Redesigning a Nanobody Against GlpE

The target was the thiosulfate sulfurtransferase GlpE from Gammaproteobacteria.

Target sequence: MKKFSTVTVTGMPELLAADDALLLDCRLLRDYREGHIENAMHAHDDLVESLIKKADKATPLVIYCYHGHSSEHLAELFGNFGFQNVYSVEGGYARWLESRPPA

Starting nanobody, numbered sequentially along the chain: QVQLVESGGGSVQAGGSLRLSCAASGYPGGILSMAWFRQAPGKGDERVAVILRSGGITNYADSVKGRFTISQDNAKNTVYLQMNSLKPEDTALYYCASVQISGGGDFSENWGQGTQVTVSS

In silico complex, binder last:
């Protein structure tokens, strides 16, 4: 009983266009500080707890990790607490880096 | 690695009660959430109850609301499922799961082996 969907890197902008959508980075804080997807919040324990306690369950959550595996565990956690629009990014930060234009 | 051991299952008549326990060991300090699942014959897994370890926020499947209560004893690293007003359709293998932040900062899951609950008419 999967409680989340997956999304590709190319599908992310449409989901994130919603005013209340949140982008969550569940990599290590050190790696998040060295570079992250624009507007991503670091999914540390306090943020996760606050969202579960206080956020509207219809809030779209888009979650990425390094390669798209550990973000599925966090996505399922949110789904178990009743979030209705939870997405894990296929391929994670690694895939996002590959897809962006060269600087 | 977190290790989970369930106990408290057994056979009971409809209308009866049971209390399940799930004890966590290994490195349980990183556990964010614990949950009870069940698998009945011919059905997929159902999440029955979940508790956020910090703050104690819970969520229940509609099928058990008002009858089952999840609780925790953080000093013993244990969660409980109090099951009241049991029905034959509650017959299942009940198992617990944990979600934690593992080494390296990634989220991971662990699962117990399960304890059988059988409710007879």
């Amino acid at each position: 009983m999967k409680k989340f969907s997956t999304v590709t890197v190319t599908g992310m902008p449409e989901l994130l266009a919603a005013d209340d959508a949140l982008l969550l980075d569940c990599r290590l804080l050190r790696d998040y500080r060295e570079g992250h997807i624009e507007n991503a919040m670091h999914a540390h324990d306090d943020l996760v707890e606050s969202l579960i306690k206080k956020a509207d369950k219809a809030t779209p959550l888009v979650i990425y990790c390094y390669h798209g595996h550990s973000s599925e565990h966090l996505a399922e956690l949110f789904g178990n607490f009743g979030f209705q629009n939870v997405y894990s990014v296929e391929g994670g930060y690694a895939r996002w880096l590959e897809s962006r234009p060269p600087a | 690695q977190v290790q989970l051991v369930e106990s408290g299952g057994g056979s009971v008549q409809a209308g009866g009660s049971l209390r399940l326990s799930c004890a966590a060991s290994g490195y349980p300090g990183g556990i964010l959430s614990m949950a009870w699942f069940r698998q009945a014959p011919g059905k997929g897994d159902e999440r029955v109850a979940v508790i956020l370890r910090s703050g104690g926020i819970t969520n229940y499947a509609d099928s058990v609301k008002g009858r089952f209560t999840i609780s925790q004893d953080n000093a013993k690293n244990t969660v409980y499922l109090q099951m009241n007003s049991l029905k034959p359709e509650d017959t299942a293998l009940y198992y617990c799961a944990s979600v934690q932040i593992s080494g390296g900062g990634d989220f991971s899951e662990n699962w117990g082996q399960g304890t059988q609950v059988t409710v007879s008419s």

No experiment stands behind these structures or binding outcomes; all are computed predictions.

The first variant changed the binder's serine 54 to histidine in CDR2. Compared with the starting design, it was predicted to be the weaker binder. Ser54 had formed a hydrogen bond with the target's Glu49. The larger ring may have fitted poorly there, but the variant could not be placed reliably on the target.

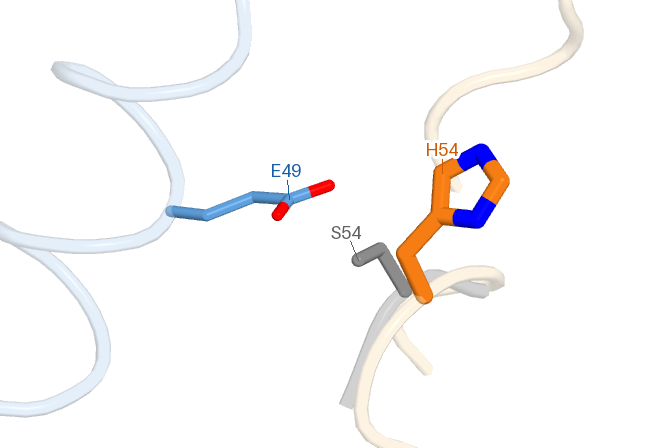
Serine 54 (gray) to histidine (orange), with the target's Glu49 in blue. Throughout, dashed lines are the polar contacts of just the one model drawn; the description keeps to bonds found in a majority of the models.

Changing the binder's phenylalanine 107 to arginine in CDR3 greatly diminished predicted binding. Phe107 had rested against the target's Cys26 and Leu74. No dependable model of the new complex emerged, although a charged group would plausibly be costly to bury against these nonpolar side chains.

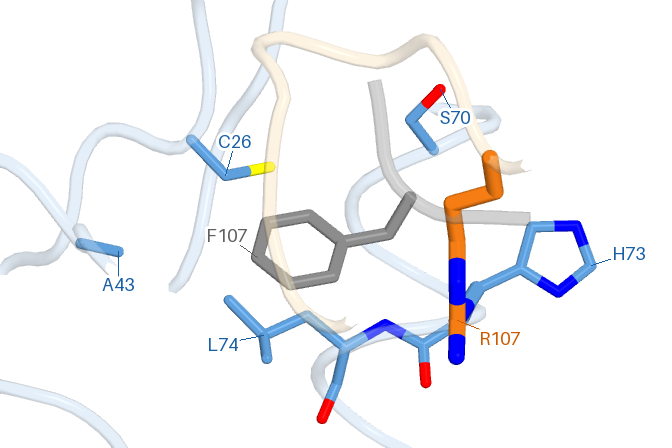
Phenylalanine 107 to arginine, with target residues including Cys26, His73 and Leu74.

The substitution of isoleucine 57 to leucine in the binder's CDR2 lowered the expected affinity. Ile57 had touched the target's Ile52, Lys53 and Phe81. Because leucine differs only in its branching, shape may have mattered here, but the variant's placement was too uncertain to show how.

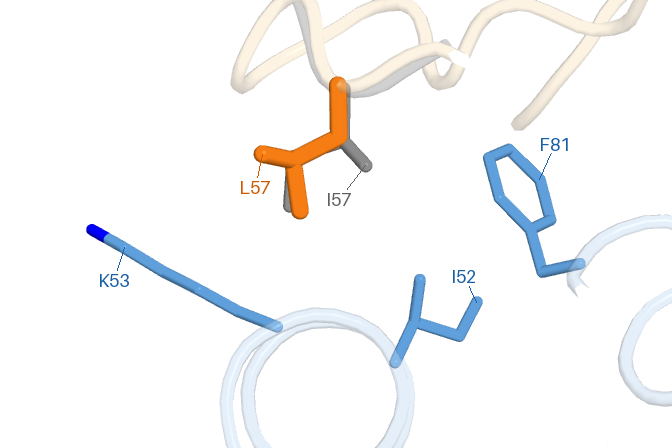
Isoleucine 57 to leucine, with the target's Ile52, Lys53 and Phe81.

In the calculations, glutamate 109 to threonine in the binder's CDR3 appeared to boost binding greatly. Glu109 had lain against the target's His73, with its negative charge close to that of the target's Glu76. Thr109 was neutral and formed a hydrogen bond with His73. Relief of charge repulsion probably contributed to the gain, and this variant became the best design so far.

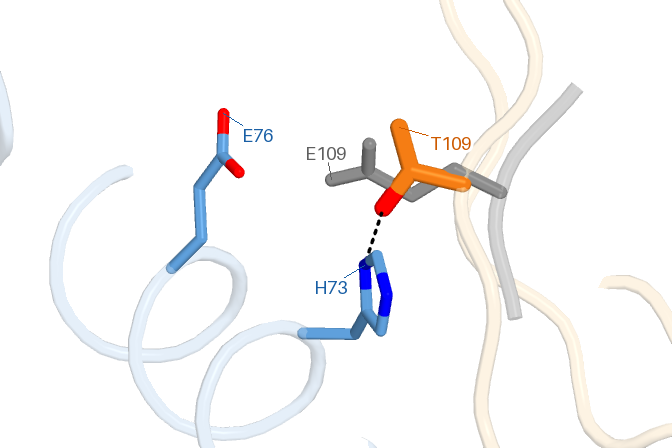
Glutamate 109 to threonine, with the target's His73 and Glu76.

With Thr109 carried forward, the next variant changed valine 99 to leucine in CDR3, and modelled binding deteriorated. Val99 had contacted the target's Leu77, whereas Leu99 reached His73 as well. Elsewhere, the target's Phe81 gained a contact with the binder's Ile57 and lost one with its Ser33. The longer side chain may have disturbed nearby packing, and valine was retained.

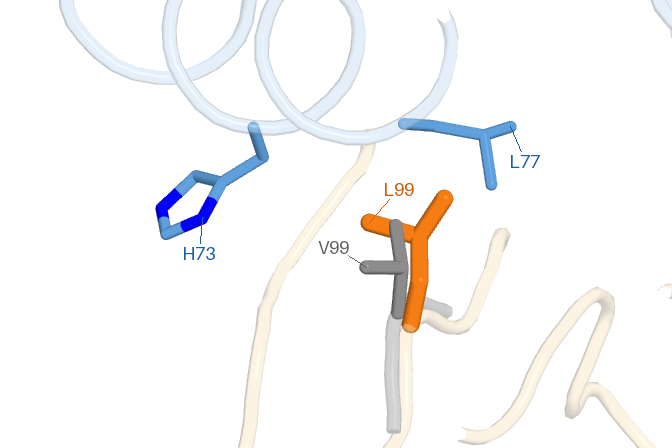
Valine 99 to leucine, with the target's His73 and Leu77.

With leucine 32 changed to tyrosine in CDR1, the binder was predicted to hold the target less firmly. Leu32 had leaned on the target's Leu77, but Tyr32 found no consistent partner, perhaps because its rigid ring did not fit. Although some contacts formed elsewhere, the binder's Phe107 lost both its backbone hydrogen bond to the target's Ser70 and its contact with Leu74.

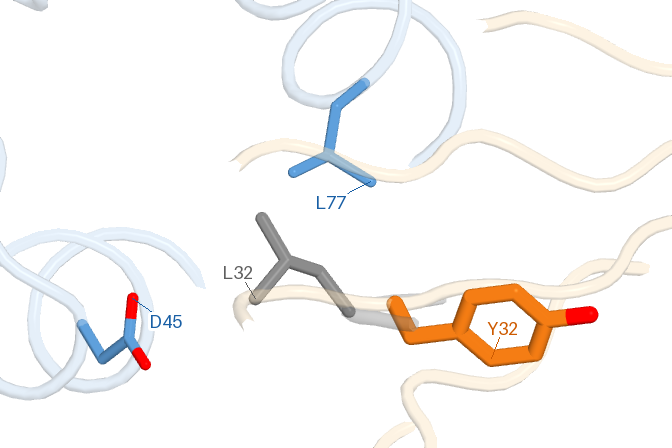
Leucine 32 to tyrosine, with the target's Asp45 and Leu77.

Against the best design so far, the variant changing serine 33 to leucine in CDR1 was predicted to be a much weaker binder. Ser33 had sat against the target's Leu77 and Phe81. Such hydrophobic neighbors might seem to suit leucine, so lack of room was a plausible cause, though there was no trustworthy structure to confirm it.

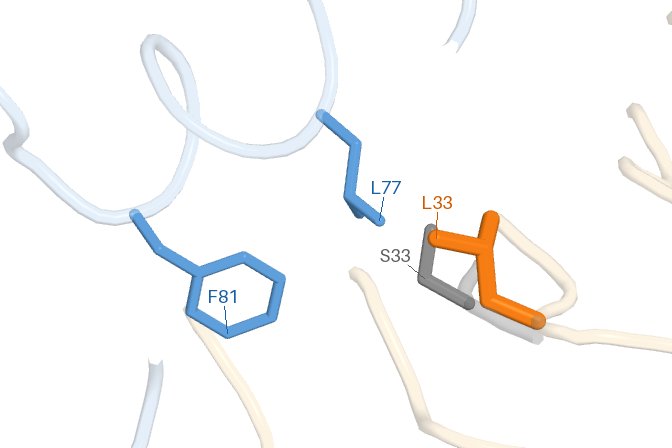
Serine 33 to leucine, with the target's Leu77 and Phe81.

Changing the binder's phenylalanine 107 to tryptophan in CDR3 enhanced computed binding. Trp107 kept the contacts with the target's Cys26 and Leu74 and extended to Asp45 and Val48. The binder's Leu32 and Ile57 also gained contacts with the target's Val48 and Phe81, respectively. Unlike arginine, tryptophan offered a broad, uncharged aromatic surface, which probably filled the site more completely than phenylalanine. Trp107 was carried forward with Thr109.

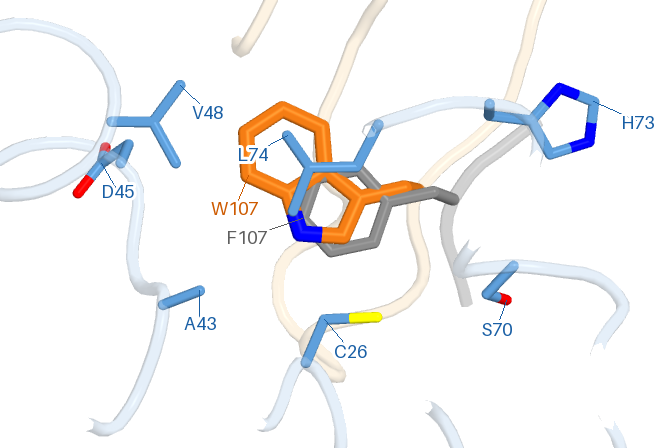
Phenylalanine 107 to tryptophan, with target residues including Cys26, Asp45, Val48 and Leu74.

The substitution of leucine 52 to valine in the binder's CDR2 sharply reduced predicted affinity. Leu52 had nestled against the target's Ile52, Lys53 and Phe81. Val52 kept Phe81 and touched Glu49 but no longer reached Ile52 or Lys53. Neighboring contacts also rearranged, and the shorter side chain probably left this largely nonpolar patch underfilled.

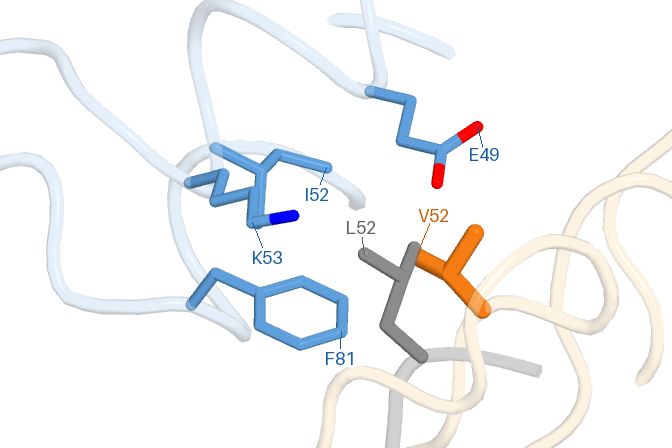
Leucine 52 to valine, with the target's Glu49, Ile52, Lys53 and Phe81.

In the models, glycine 105 to phenylalanine in the binder's CDR3 appeared to be neutral. Gly105 had only grazed the target's Cys26 and Leu28. Phe105 lay against the target's Arg27, Leu28 and Tyr66 and made a backbone hydrogen bond to Ser70. The binder's Trp107 lost contact with the target's Asp45, which may have offset these additions. Glycine was retained.

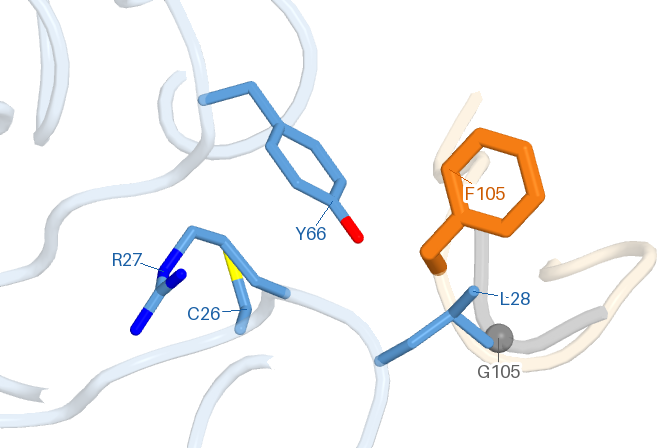
Glycine 105 to phenylalanine, with the target's Cys26, Arg27, Leu28 and Tyr66.

After the change of isoleucine 101 to lysine in the binder's CDR3, predicted binding remained comparable. Ile101 had scarcely reached the target's Asp45, whereas Lys101 formed a salt bridge with it. Among other shifts, the binder's Leu32 lost contact with the target's Val48 and Glu49. The gains and losses may have cancelled, and the substitution was not kept.

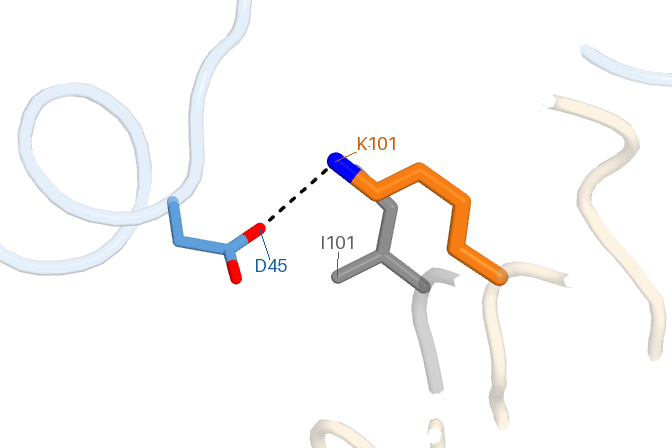
Isoleucine 101 to lysine, with the target's Asp45.

With asparagine 59 changed to arginine in CDR2, the binder was expected to hold the target less firmly. Asn59 had contacted the target's Phe81, and Arg59 reached Gly82 too. Further contacts appeared, but the binder's Ile57 parted from Phe81 and its Ser54 lost a hydrogen bond to the target's Lys53. The long side chain may have unsettled the neighboring CDR2 residues.

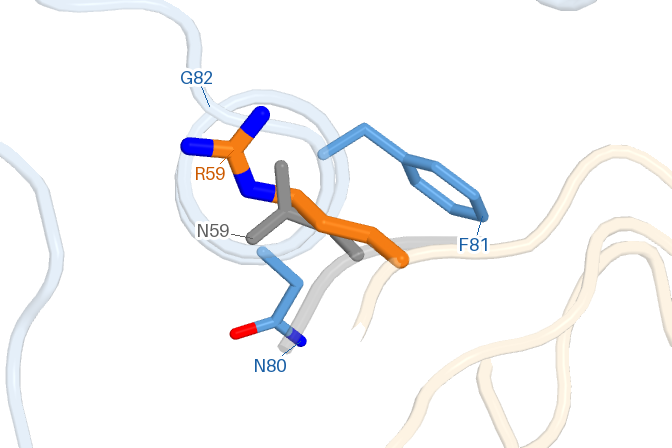
Asparagine 59 to arginine, with the target's Asn80, Phe81 and Gly82.

Relative to the best design so far, the variant changing valine 50 to proline in CDR2 was predicted to bind about equally well. Both residues rested on the target's Asn80 and Phe81, suggesting that either compact nonpolar side chain could serve. Valine stayed in place.

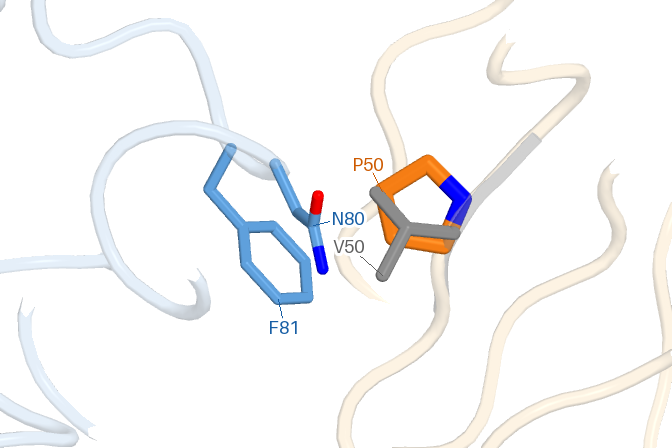
Valine 50 to proline, with the target's Asn80 and Phe81.

Changing the binder's leucine 52 to tyrosine in CDR2 greatly diminished modelled binding. Tyr52 contacted the target's Leu77 and Phe81, giving up Ile52 and Lys53, and the nanobody shifted on the target. The binder's Leu32 and Ser33 also lost contacts. Together with the valine result, this suggested a site closely matched to the size and shape of leucine.

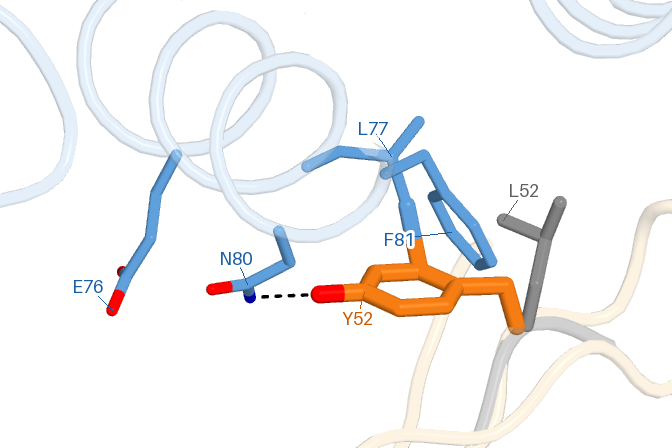
Leucine 52 to tyrosine, with the earlier binder superimposed on the new pose beside the target's Glu76, Leu77, Asn80 and Phe81.

The substitution of threonine 109 to arginine in the binder's CDR3 left computed affinity essentially intact. Arg109 still touched the target's His73 but traded the hydrogen bond to it for a salt bridge with Glu76. Avoiding a negative charge here therefore seemed to matter more than supplying a positive one. Threonine was retained.

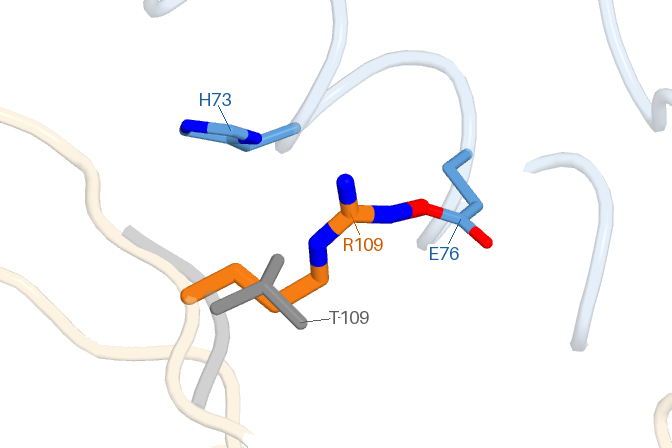
Threonine 109 to arginine, with the target's His73 and Glu76.

According to the predictions, glycine 104 to serine in the binder's CDR3 was neutral. Each residue merely brushed the target's Leu28, so the added hydroxyl group apparently had little to engage. The best design so far was unchanged.

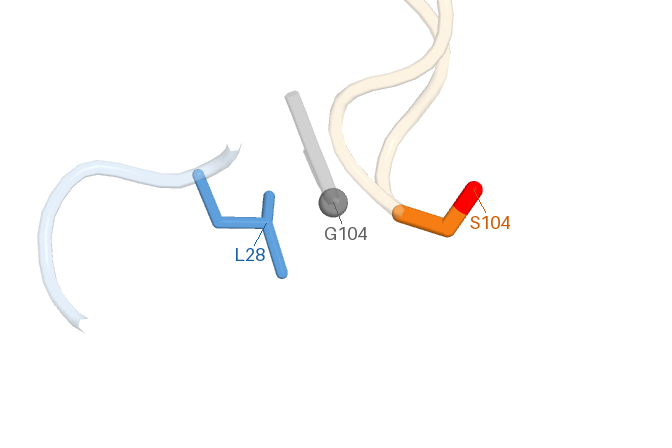
Glycine 104 to serine, with the target's Leu28.

After the change of leucine 32 to arginine in the binder's CDR1, predicted binding improved. Leu32 had lain against the target's Asp45, Val48 and Glu49. Arg32 kept only the Asp45 contact but added a salt bridge to it. Among the accompanying rearrangements, the binder's Ser54 formed a hydrogen bond with Glu49, and its framework Arg47 no longer lay near the target's positively charged Lys3. A flexible, positive side chain probably suited this acidic patch better than leucine or tyrosine, and it was kept.

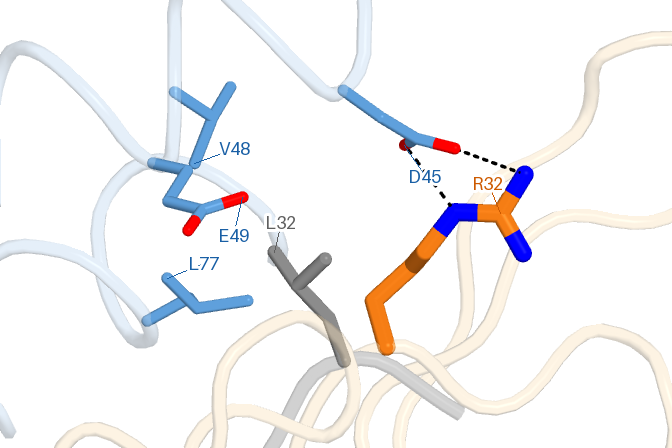
Leucine 32 to arginine, with the target's Asp45, Val48, Glu49 and Leu77.

The best design overall combined Arg32, Trp107 and Thr109 and was predicted to bind far better than the starting nanobody, with a confidently modelled interface.

Final sequence: QVQLVESGGGSVQAGGSLRLSCAASGYPGGIRSMAWFRQAPGKGDERVAVILRSGGITNYADSVKGRFTISQDNAKNTVYLQMNSLKPEDTALYYCASVQISGGGDWSTNWGQGTQVTVSS

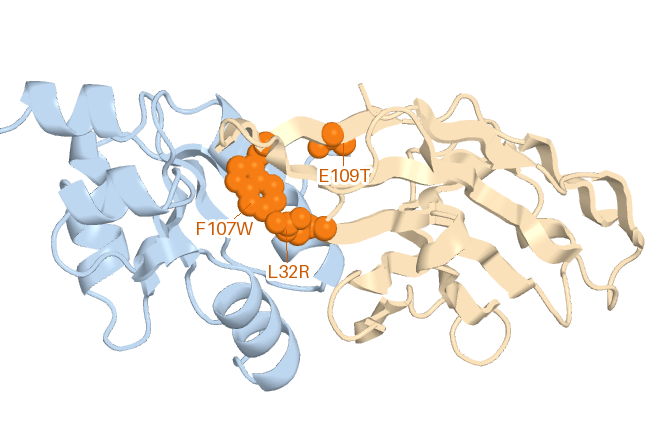
The final complex, with GlpE in pale blue, the nanobody in pale orange and the substituted side chains as orange spheres.

Taken together, the predictions favored a binder that fitted GlpE's nonpolar surfaces closely. A large aromatic side chain at binder position 107 covered the target's Cys26 and Leu74. Around the target's Ile52, Leu77 and Phe81, the models favored the binder's original Leu52, Ile57, Asn59 and Val99, a small residue at 33 and a compact one at 50. Near the target's acidic residues, they favored arginine at binder position 32 to pair with Asp45, serine at 54 to bond with Glu49, and threonine or arginine at 109 to meet His73 without repelling Glu76.

The predictions disfavored a negative charge at binder position 109, a positive charge at 107, tyrosine at 32, and either a smaller or a bulkier residue at 52. Altered branching at 57 and the larger side chains tried at 33, 54, 59 and 99 also fared worse. New contacts at 101 and 105 brought no predicted gain, suggesting that an added interaction had to be weighed against those it displaced.